Substitutions in a minibinder against a bacterial SET domain-containing protein

The site on this bacterial SET domain-containing protein is largely helical and mixes nonpolar side chains with acidic and basic ones. A binder has to cover the nonpolar surface while leaving the nearby charges either paired or exposed to water. All structures and effects on binding described here are computed, and none has been tested by experiment.

Target sequence: MLKIISGGSAYGARLITDQPFRRGDVIYHIAGHRLTEVPTYQTIQVGQRAHIEELGVIAYLNHSCQPNTLIDVTRMDVMAVRDIAAGEELNFFYPSTEWEMDRPFICLCGAPQCVRLVAGAKYLSVDTLSRYFINQHIREMIFETLAQTVEVERRA

Starting 66-residue minibinder: NREEFRFALRLFRLLQRWMRRVIRRIRRRFGGDDPGVAERLIEKVKKFVREQFERIWDLMQAAAQQ

The predicted pose of the binder on its target:
């Protein structure tokens, strides 16, 4: 089962599994959520202008630049990207769903590949983003941004 | 596999530059006199490039997982 643990992390609460998972396992299926156009720190983006709220325990998934899960919003599944031990904190790469976050923050992991500022995919290079699972709506928004750059550069 | 990743990233950058050049050309030829034609052609180019972008993205992802 998935358990919410308050405190004990740099981000406050964290989501822990009490059972192991193998790479590729579906950990959680997202159901009972509600669509909204208003993002908050408790929503997950699922389309270019669509978010979901009332997420239950997965609202407590923290960010990692080396995540052990992904959220696939086409399938509405949280899936293991590697083997996960019982007792491990679950996390995902926030820019894989979030284009521009309501509440950006600085990642404290210190890894060489750390993105440092977690503010959404908008602020990251294709080079960086292509190393991660990235949802369709984020890939679409990357493409649209690149296609529109000609207009901005011409005016500058 | 890092070499495959770099190759796929190079293909992506080439596709991006090609798209920009083609769109600029269309706007120069048709944008003033035939704006409806320009918009239709640009949308066709964008659709084609979006499809190729997704394929190259999949290649970059597969290479990064090696």
């Amino acid at each position: 089962m998935l358990k919410i643990i308050s405190g004990g992390s740099a981000y406050g609460a964290r989501l822990i599994t009490d059972q192991p998972f193998r790479r590729g396992d579906v950990i959680y299926h997202i159901a009972g959520h509600r669509l909204t156009e208003v993002p908050t720190y408790q929503t997950i983006q699922v389309g270019q202008r669509a978010h979901i709220e009332e997420l239950g325990v997965i609202a407590y998934l923290n960010h990692s630049c080396q995540p052990n899960t992904l959220i696939d919003v086409t399938r509405m599944d949280v899936m293991a990207v590697r083997d996960i031990a019982a007792g491990e904190e679950l996390n995902f790469f926030y820019p894989s769903t979030e284009w521009e976050m309501d509440r950006p923050f600085i990642c404290l992991c210190g890894a060489p590949q750390c993105v440092r500022l977690v503010a959404g995919a908008k602020y990251l290079s294709v080079d960086t983003l292509s190393r991660y699972f990235i949802n369709q709506h984020i890939r679409e928004m990357i493409f649209e941004t690149l296609a529109q750059t000609v207009e901005v550069e011409r005016r500058a | 596999n890092r070499e495959e990743f770099r190759f796929a990233l190079r293909l992506f950058r080439l596709l991006q530059r090609w798209m920009r050049r083609v769109i600029r050309r269309i706007r120069r030829r048709f944008g003033g006199d035939d704006p409806g034609v320009a918009e239709r052609l640009i949308e066709k180019v964008k659709k084609f490039v979006r499809e190729q972008f997704e394929r190259i993205w999949d290649l970059m992802q597969a290479a990064a997982q090696q």

Substitutions are made in the binder, and each mutant is compared with the parent sequence, meaning the best design up to that point.

1. The substitutions are F to V at position 12, R to L at position 24 and Q to L at position 61. Binder F12 rests on target V126 and L146, R24 pairs with target E153, and Q61 hydrogen-bonds to the target backbone at S130 and Y132. The mutant scores below the parent sequence. It has no reliable bound pose, so lost packing and lost polar contacts are both possible causes.

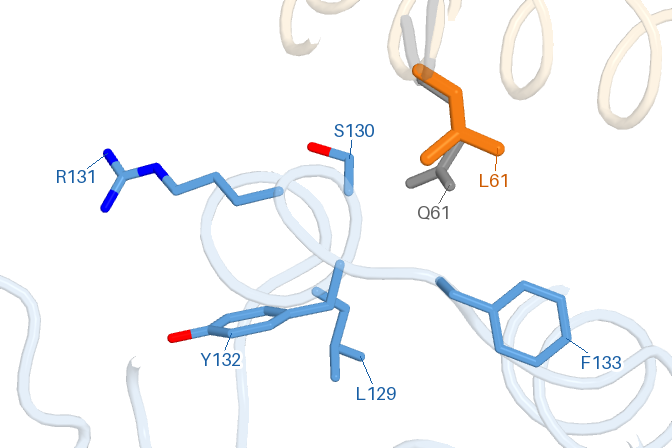
Q to L at position 61 (old side chain gray, new orange), with target L129 through F133 (blue). Only one of the repeated predictions is pictured each time, with dashes for its possible hydrogen bonds; the discussion ignores those that don't recur across predictions.

2. This mutant combines F to H at position 5, R to H at position 20 and R to Y at position 50. The old residues touch target S130, V150 and F143, respectively, and R50 also pairs with target E144. It scores far above the parent sequence and replaces it. H5 hydrogen-bonds to target S130 and touches R131, H20 bonds to the backbone of target L146, and Y50 lies against target E140 and F143. Binder M60 and A64 gain contact with target V126 and R131, respectively. The new hydrogen bonds and packing plausibly help, although no substitution is isolated.

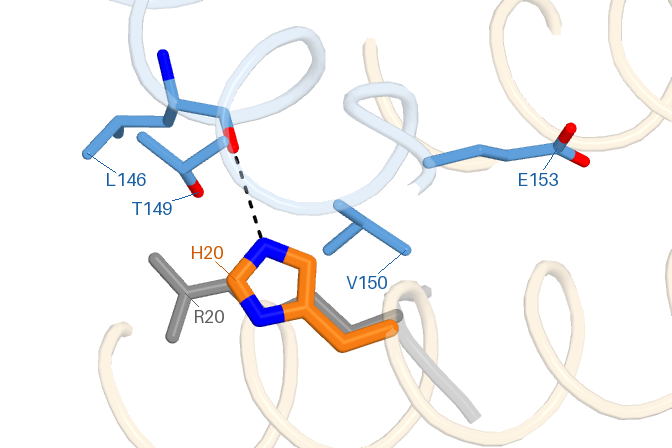
R to H at position 20, with target L146, T149, V150 and E153.

3. K to L at position 46 removes a lysine that lies against target F143 and A147 and forms a salt bridge with E151. The mutant scores level with the parent sequence and is not retained. L46 keeps only the contact with target F143, suggesting that the salt bridge contributes little.

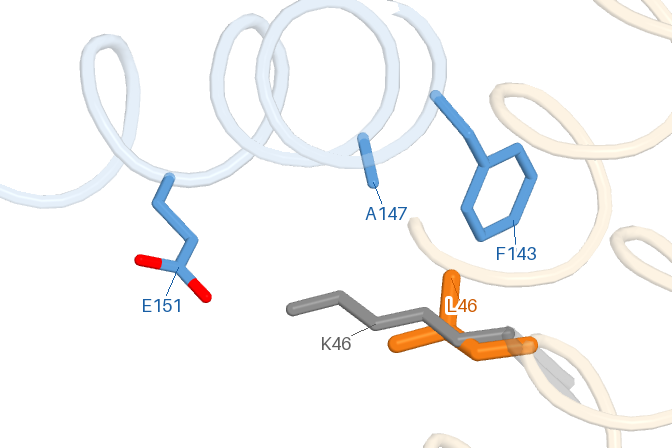
K to L at position 46, with target F143, A147 and E151.

4. H to F at position 5 accompanies R to E at position 27. In the parent sequence, H5 engages target S130 and R131, while R27 touches target E151. The pair scores far below the parent sequence. F5 touches target S130 without a hydrogen bond, binder A64 leaves target R131, and E27 pairs with target R154. Loss of the histidine's polar contact is a likely cause, but the charge reversal may contribute.

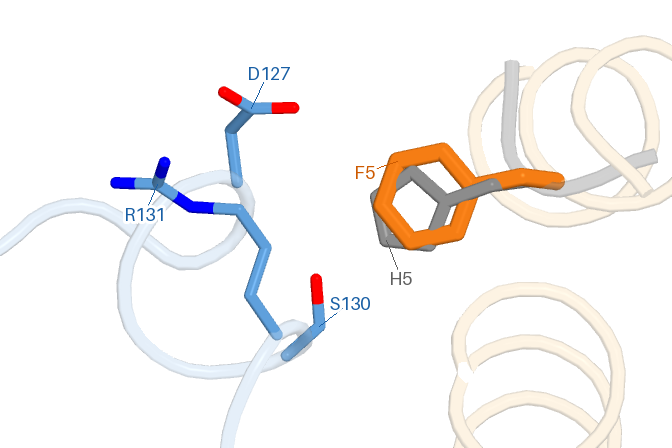
H to F at position 5, with target D127, S130 and R131.

5. L to Y at position 9 alters a contact with target D127, and F to E at position 53 replaces a ring seated against target R139, I142 and F143. The result scores far below the parent sequence, and its placement on the target is uncertain. A carboxylate would probably be costly to bury on this largely nonpolar patch, though the bulkier Y9 could also interfere.

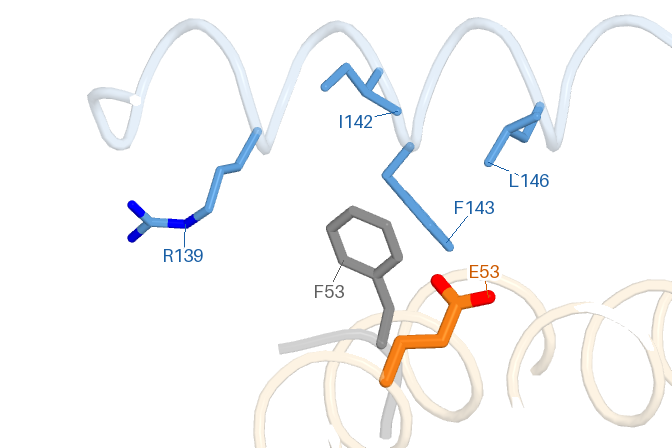
F to E at position 53, overlaid on the parent's pose, with target R139, I142, F143 and L146.

6. The substitutions are R to Q at position 27, K to L at position 46 and W to L at position 57. R27 touches target E151, K46 meets target F143, A147 and E151, and W57 spans target L129, S130, I134, R139 and I142. This mutant scores far below the parent sequence. Q27 shifts to target R154, L46 keeps target F143, and L57 reaches only target R139. New polar contacts with target Q136 and R139 do not compensate. Since L46 alone is neutral, the missing tryptophan surface is the leading explanation.

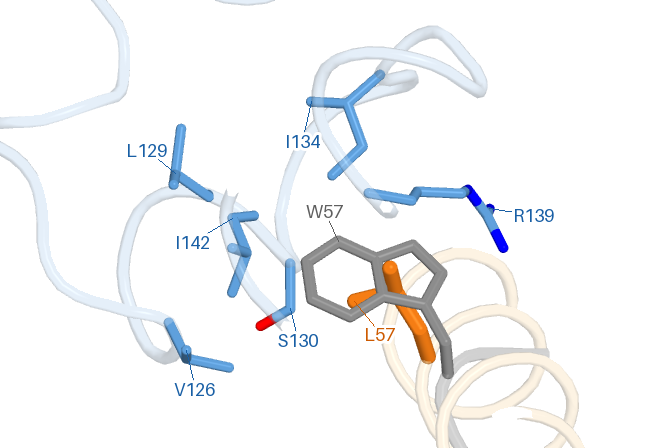
W to L at position 57, with target V126, L129, S130, I134, R139 and I142.

7. H to W at position 5 joins Q to K at position 16 and R to Y at position 27. Beforehand, H5 engages target S130 and R131, Q16 grazes target L146, and R27 touches target E151. The combination scores below the parent sequence. W5 bonds to target S130 but leans on D127 instead of R131, which binder A64 also loses. K16 meets target L146, and Y27 meets target E151 and R154. The larger ring at position 5 may disturb the local fit.

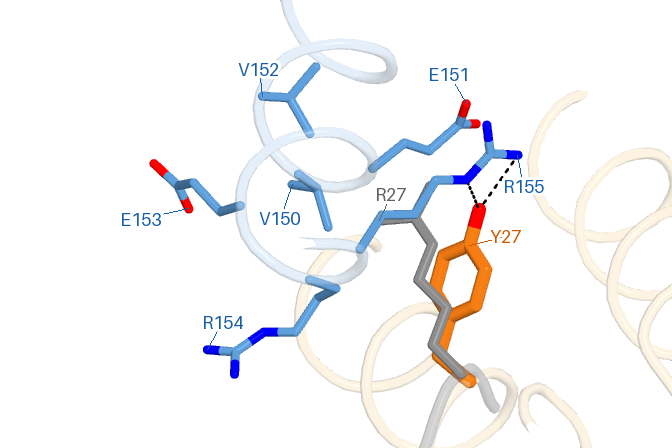
R to Y at position 27, with target V150 through R155.

8. V to A at position 49 shortens a side chain that touches target F143. The mutant scores about the same as the parent sequence, which is kept. A49 still reaches target F143, and binder F53 gains target L146 while some other contacts lapse. The extra bulk of valine appears dispensable.

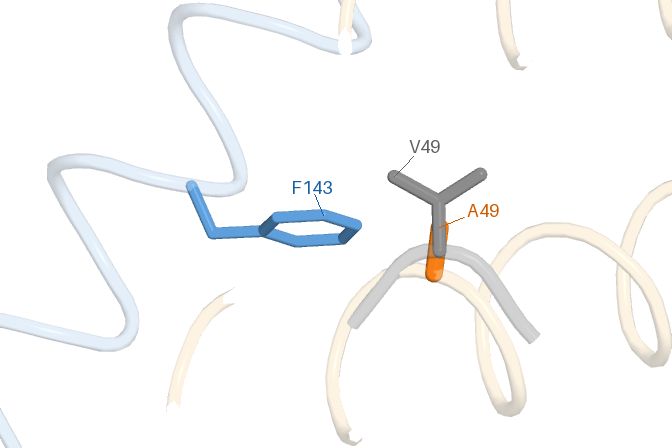
V to A at position 49, with target F143.

9. This mutant carries L to F at position 9, F to W at position 53 and W to E at position 57. L9 touches target D127, while F53 and W57 together cover the patch around target I134, R139, I142 and F143. It scores far below the parent sequence. No dependable pose emerges, so a buried charge at position 57 and crowding by the larger rings remain conjectures.

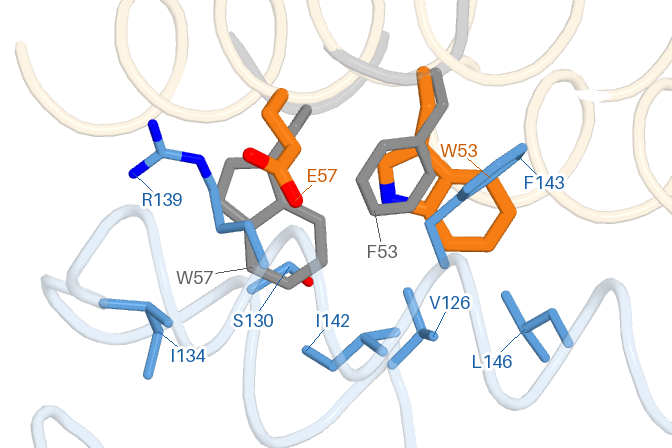
W to E at position 57 and F to W at position 53, overlaid on the parent's pose, with target residues including I134, R139, I142 and F143.

10. H to Y at position 5 exchanges the ring that bonds to target S130 and touches R131. On its own, this substitution scores far below the parent sequence. Y5 hydrogen-bonds to target D127 and S130, but both it and binder A64 lose target R131, as with F5 and W5. Histidine's compact fit therefore seems to matter more than additional hydrogen bonds.

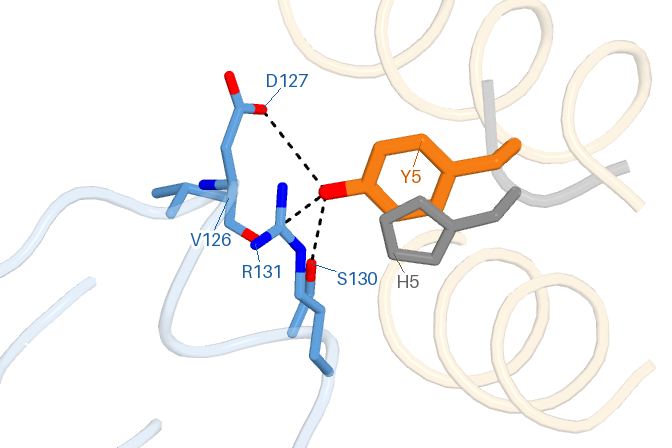
H to Y at position 5, with target V126, D127, S130 and R131.

11. The substitutions are Q to L at position 16, R to Y at position 27 and Q to E at position 65. The glutamines only brush target L146 and R23, respectively, and R27 touches target E151. Scoring on a par with the parent sequence, the mutant is not carried forward. L16 settles on target L146, Y27 meets target R154, and E65 stays marginal, while binder Q61 loses its bond to target S130. These positions appear tolerant, unless their effects cancel.

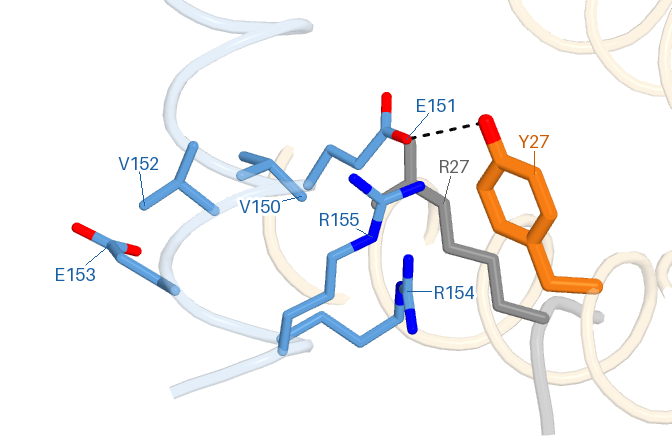
R to Y at position 27, beside target V150 through R155.

12. R to E at position 2 reverses the charge of a residue with no persistent target contact. The mutant scores above the parent sequence and takes its place. E2 forms a salt bridge with target R131, and binder H5 gains a hydrogen bond to the same arginine, although Q61 loses its bond to target S130. Charge complementarity probably explains the gain.

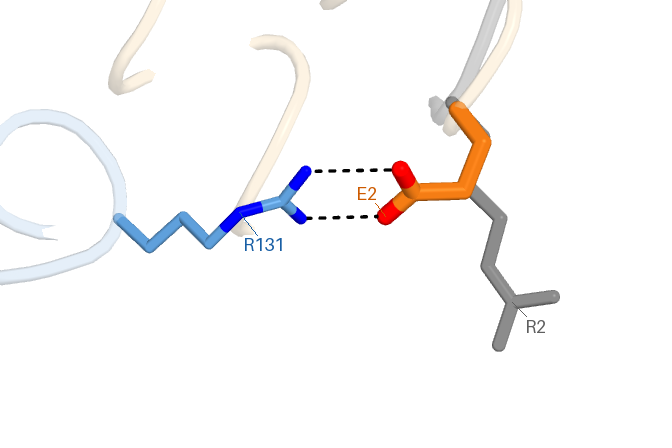
R to E at position 2, with target R131.

13. I to L at position 23, F to Y at position 53 and A to Y at position 64 are made together. I23 touches target V150, F53 sits on target R139, I142 and F143, and A64 meets target R131. The mutant scores far below the parent sequence. L23 only grazes target A147, and Y53 bonds to the backbone of target R139 but loses I142. Y64 touches target R131, whose bond to binder H5 disappears. Either tyrosine could be disrupting a close fit.

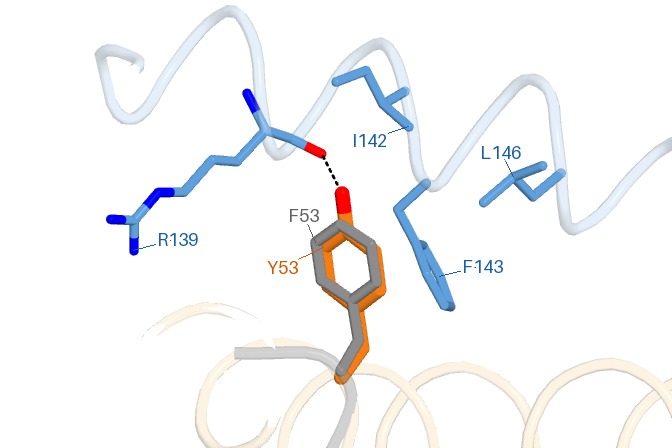
F to Y at position 53, with target R139, I142, F143 and L146.

14. F to L at position 12 changes a residue resting on target V126 and L146, and V to Q at position 22 changes one without lasting target contact. The pair scores above the parent sequence, and both substitutions are kept. L12 retains the same partners, and Q22 stays off the interface. Binder Q16 and Q61 gain bonds to the target backbone at L146 and S130, respectively, and F53 reaches target L146. The smaller leucine may let its neighbors seat more closely, but Q22 could also contribute.

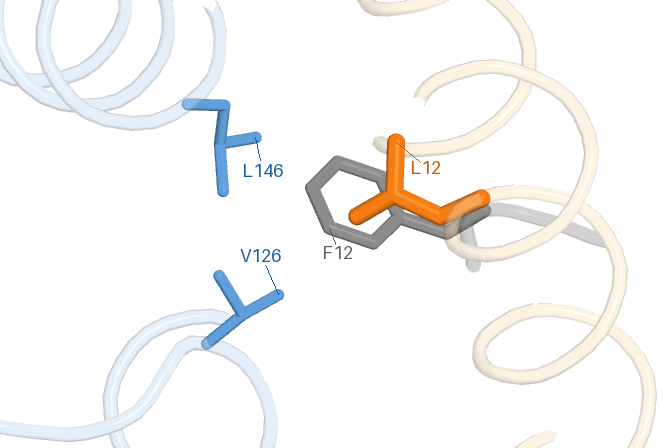
F to L at position 12, with target V126 and L146.

15. The mutant combines Y to H at position 50, E to D at position 54 and A to Y at position 64. Y50 lies on target E140 and F143, E54 lies along and pairs with target R139, and A64 touches target R131. It scores far below the parent sequence. H50 keeps only target F143, D54 keeps only the salt bridge, and Y64 adds a hydrogen bond to target R131. Binder L12 loses target V126 and L146, suggesting a shift that sacrifices nonpolar packing.

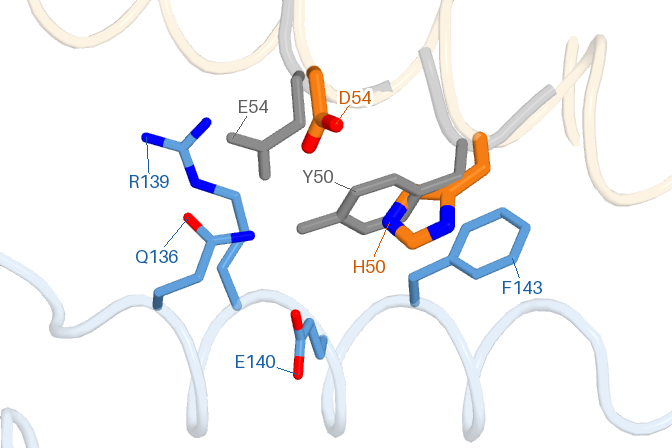
Y to H at position 50 and E to D at position 54, with target Q136, R139, E140 and F143.

16. E to Q at position 2 neutralizes the residue paired with target R131. The mutant scores roughly even with the parent sequence, and E2 is retained. Q2 hydrogen-bonds to the same arginine, so the gain in mutant 12 may reflect removing a positive charge and supplying a polar partner, rather than the salt bridge itself.

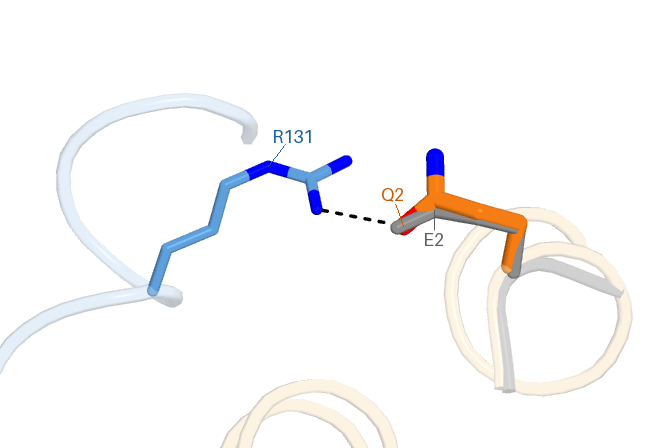
E to Q at position 2, with target R131.

The best design is mutant 14, which differs from the start by E2, H5, L12, H20, Q22 and Y50. It scores far above the starting design, and its interface is predicted with confidence.

Final sequence: NEEEHRFALRLLRLLQRWMHRQIRRIRRRFGGDDPGVAERLIEKVKKFVYEQFERIWDLMQAAAQQ

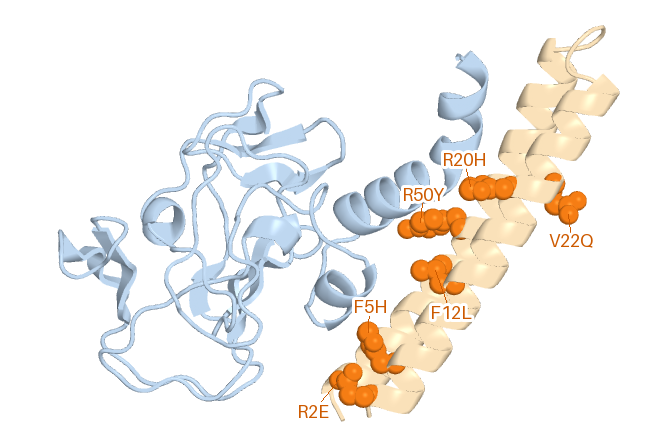
The final complex, with the target pale blue, the binder pale orange and the side chains that differ from the start as orange spheres.

The predictions favor an aromatic center, with binder F53 and W57 covering the surface around target I134, R139, I142 and F143. Beside it, they favor a tyrosine at position 50 against target E140 and F143, a glutamate at position 54 along target R139, and a nonpolar residue such as leucine at position 12 against target V126 and L146. Mutants that alter the aromatic center or put tyrosine at position 64 all score far below their parent sequences, so such substitutions are best avoided, although none is tested alone.

Around target S130 and R131, the models prefer a compact histidine at position 5 to larger rings, and glutamate or glutamine at position 2 to arginine. Binder Q16, H20 and Q61 supply hydrogen bonds to the target backbone, while positions 46 and 49 tolerate leucine and alanine, respectively. Extra polar contacts are not predicted to improve binding when they come at the expense of close packing.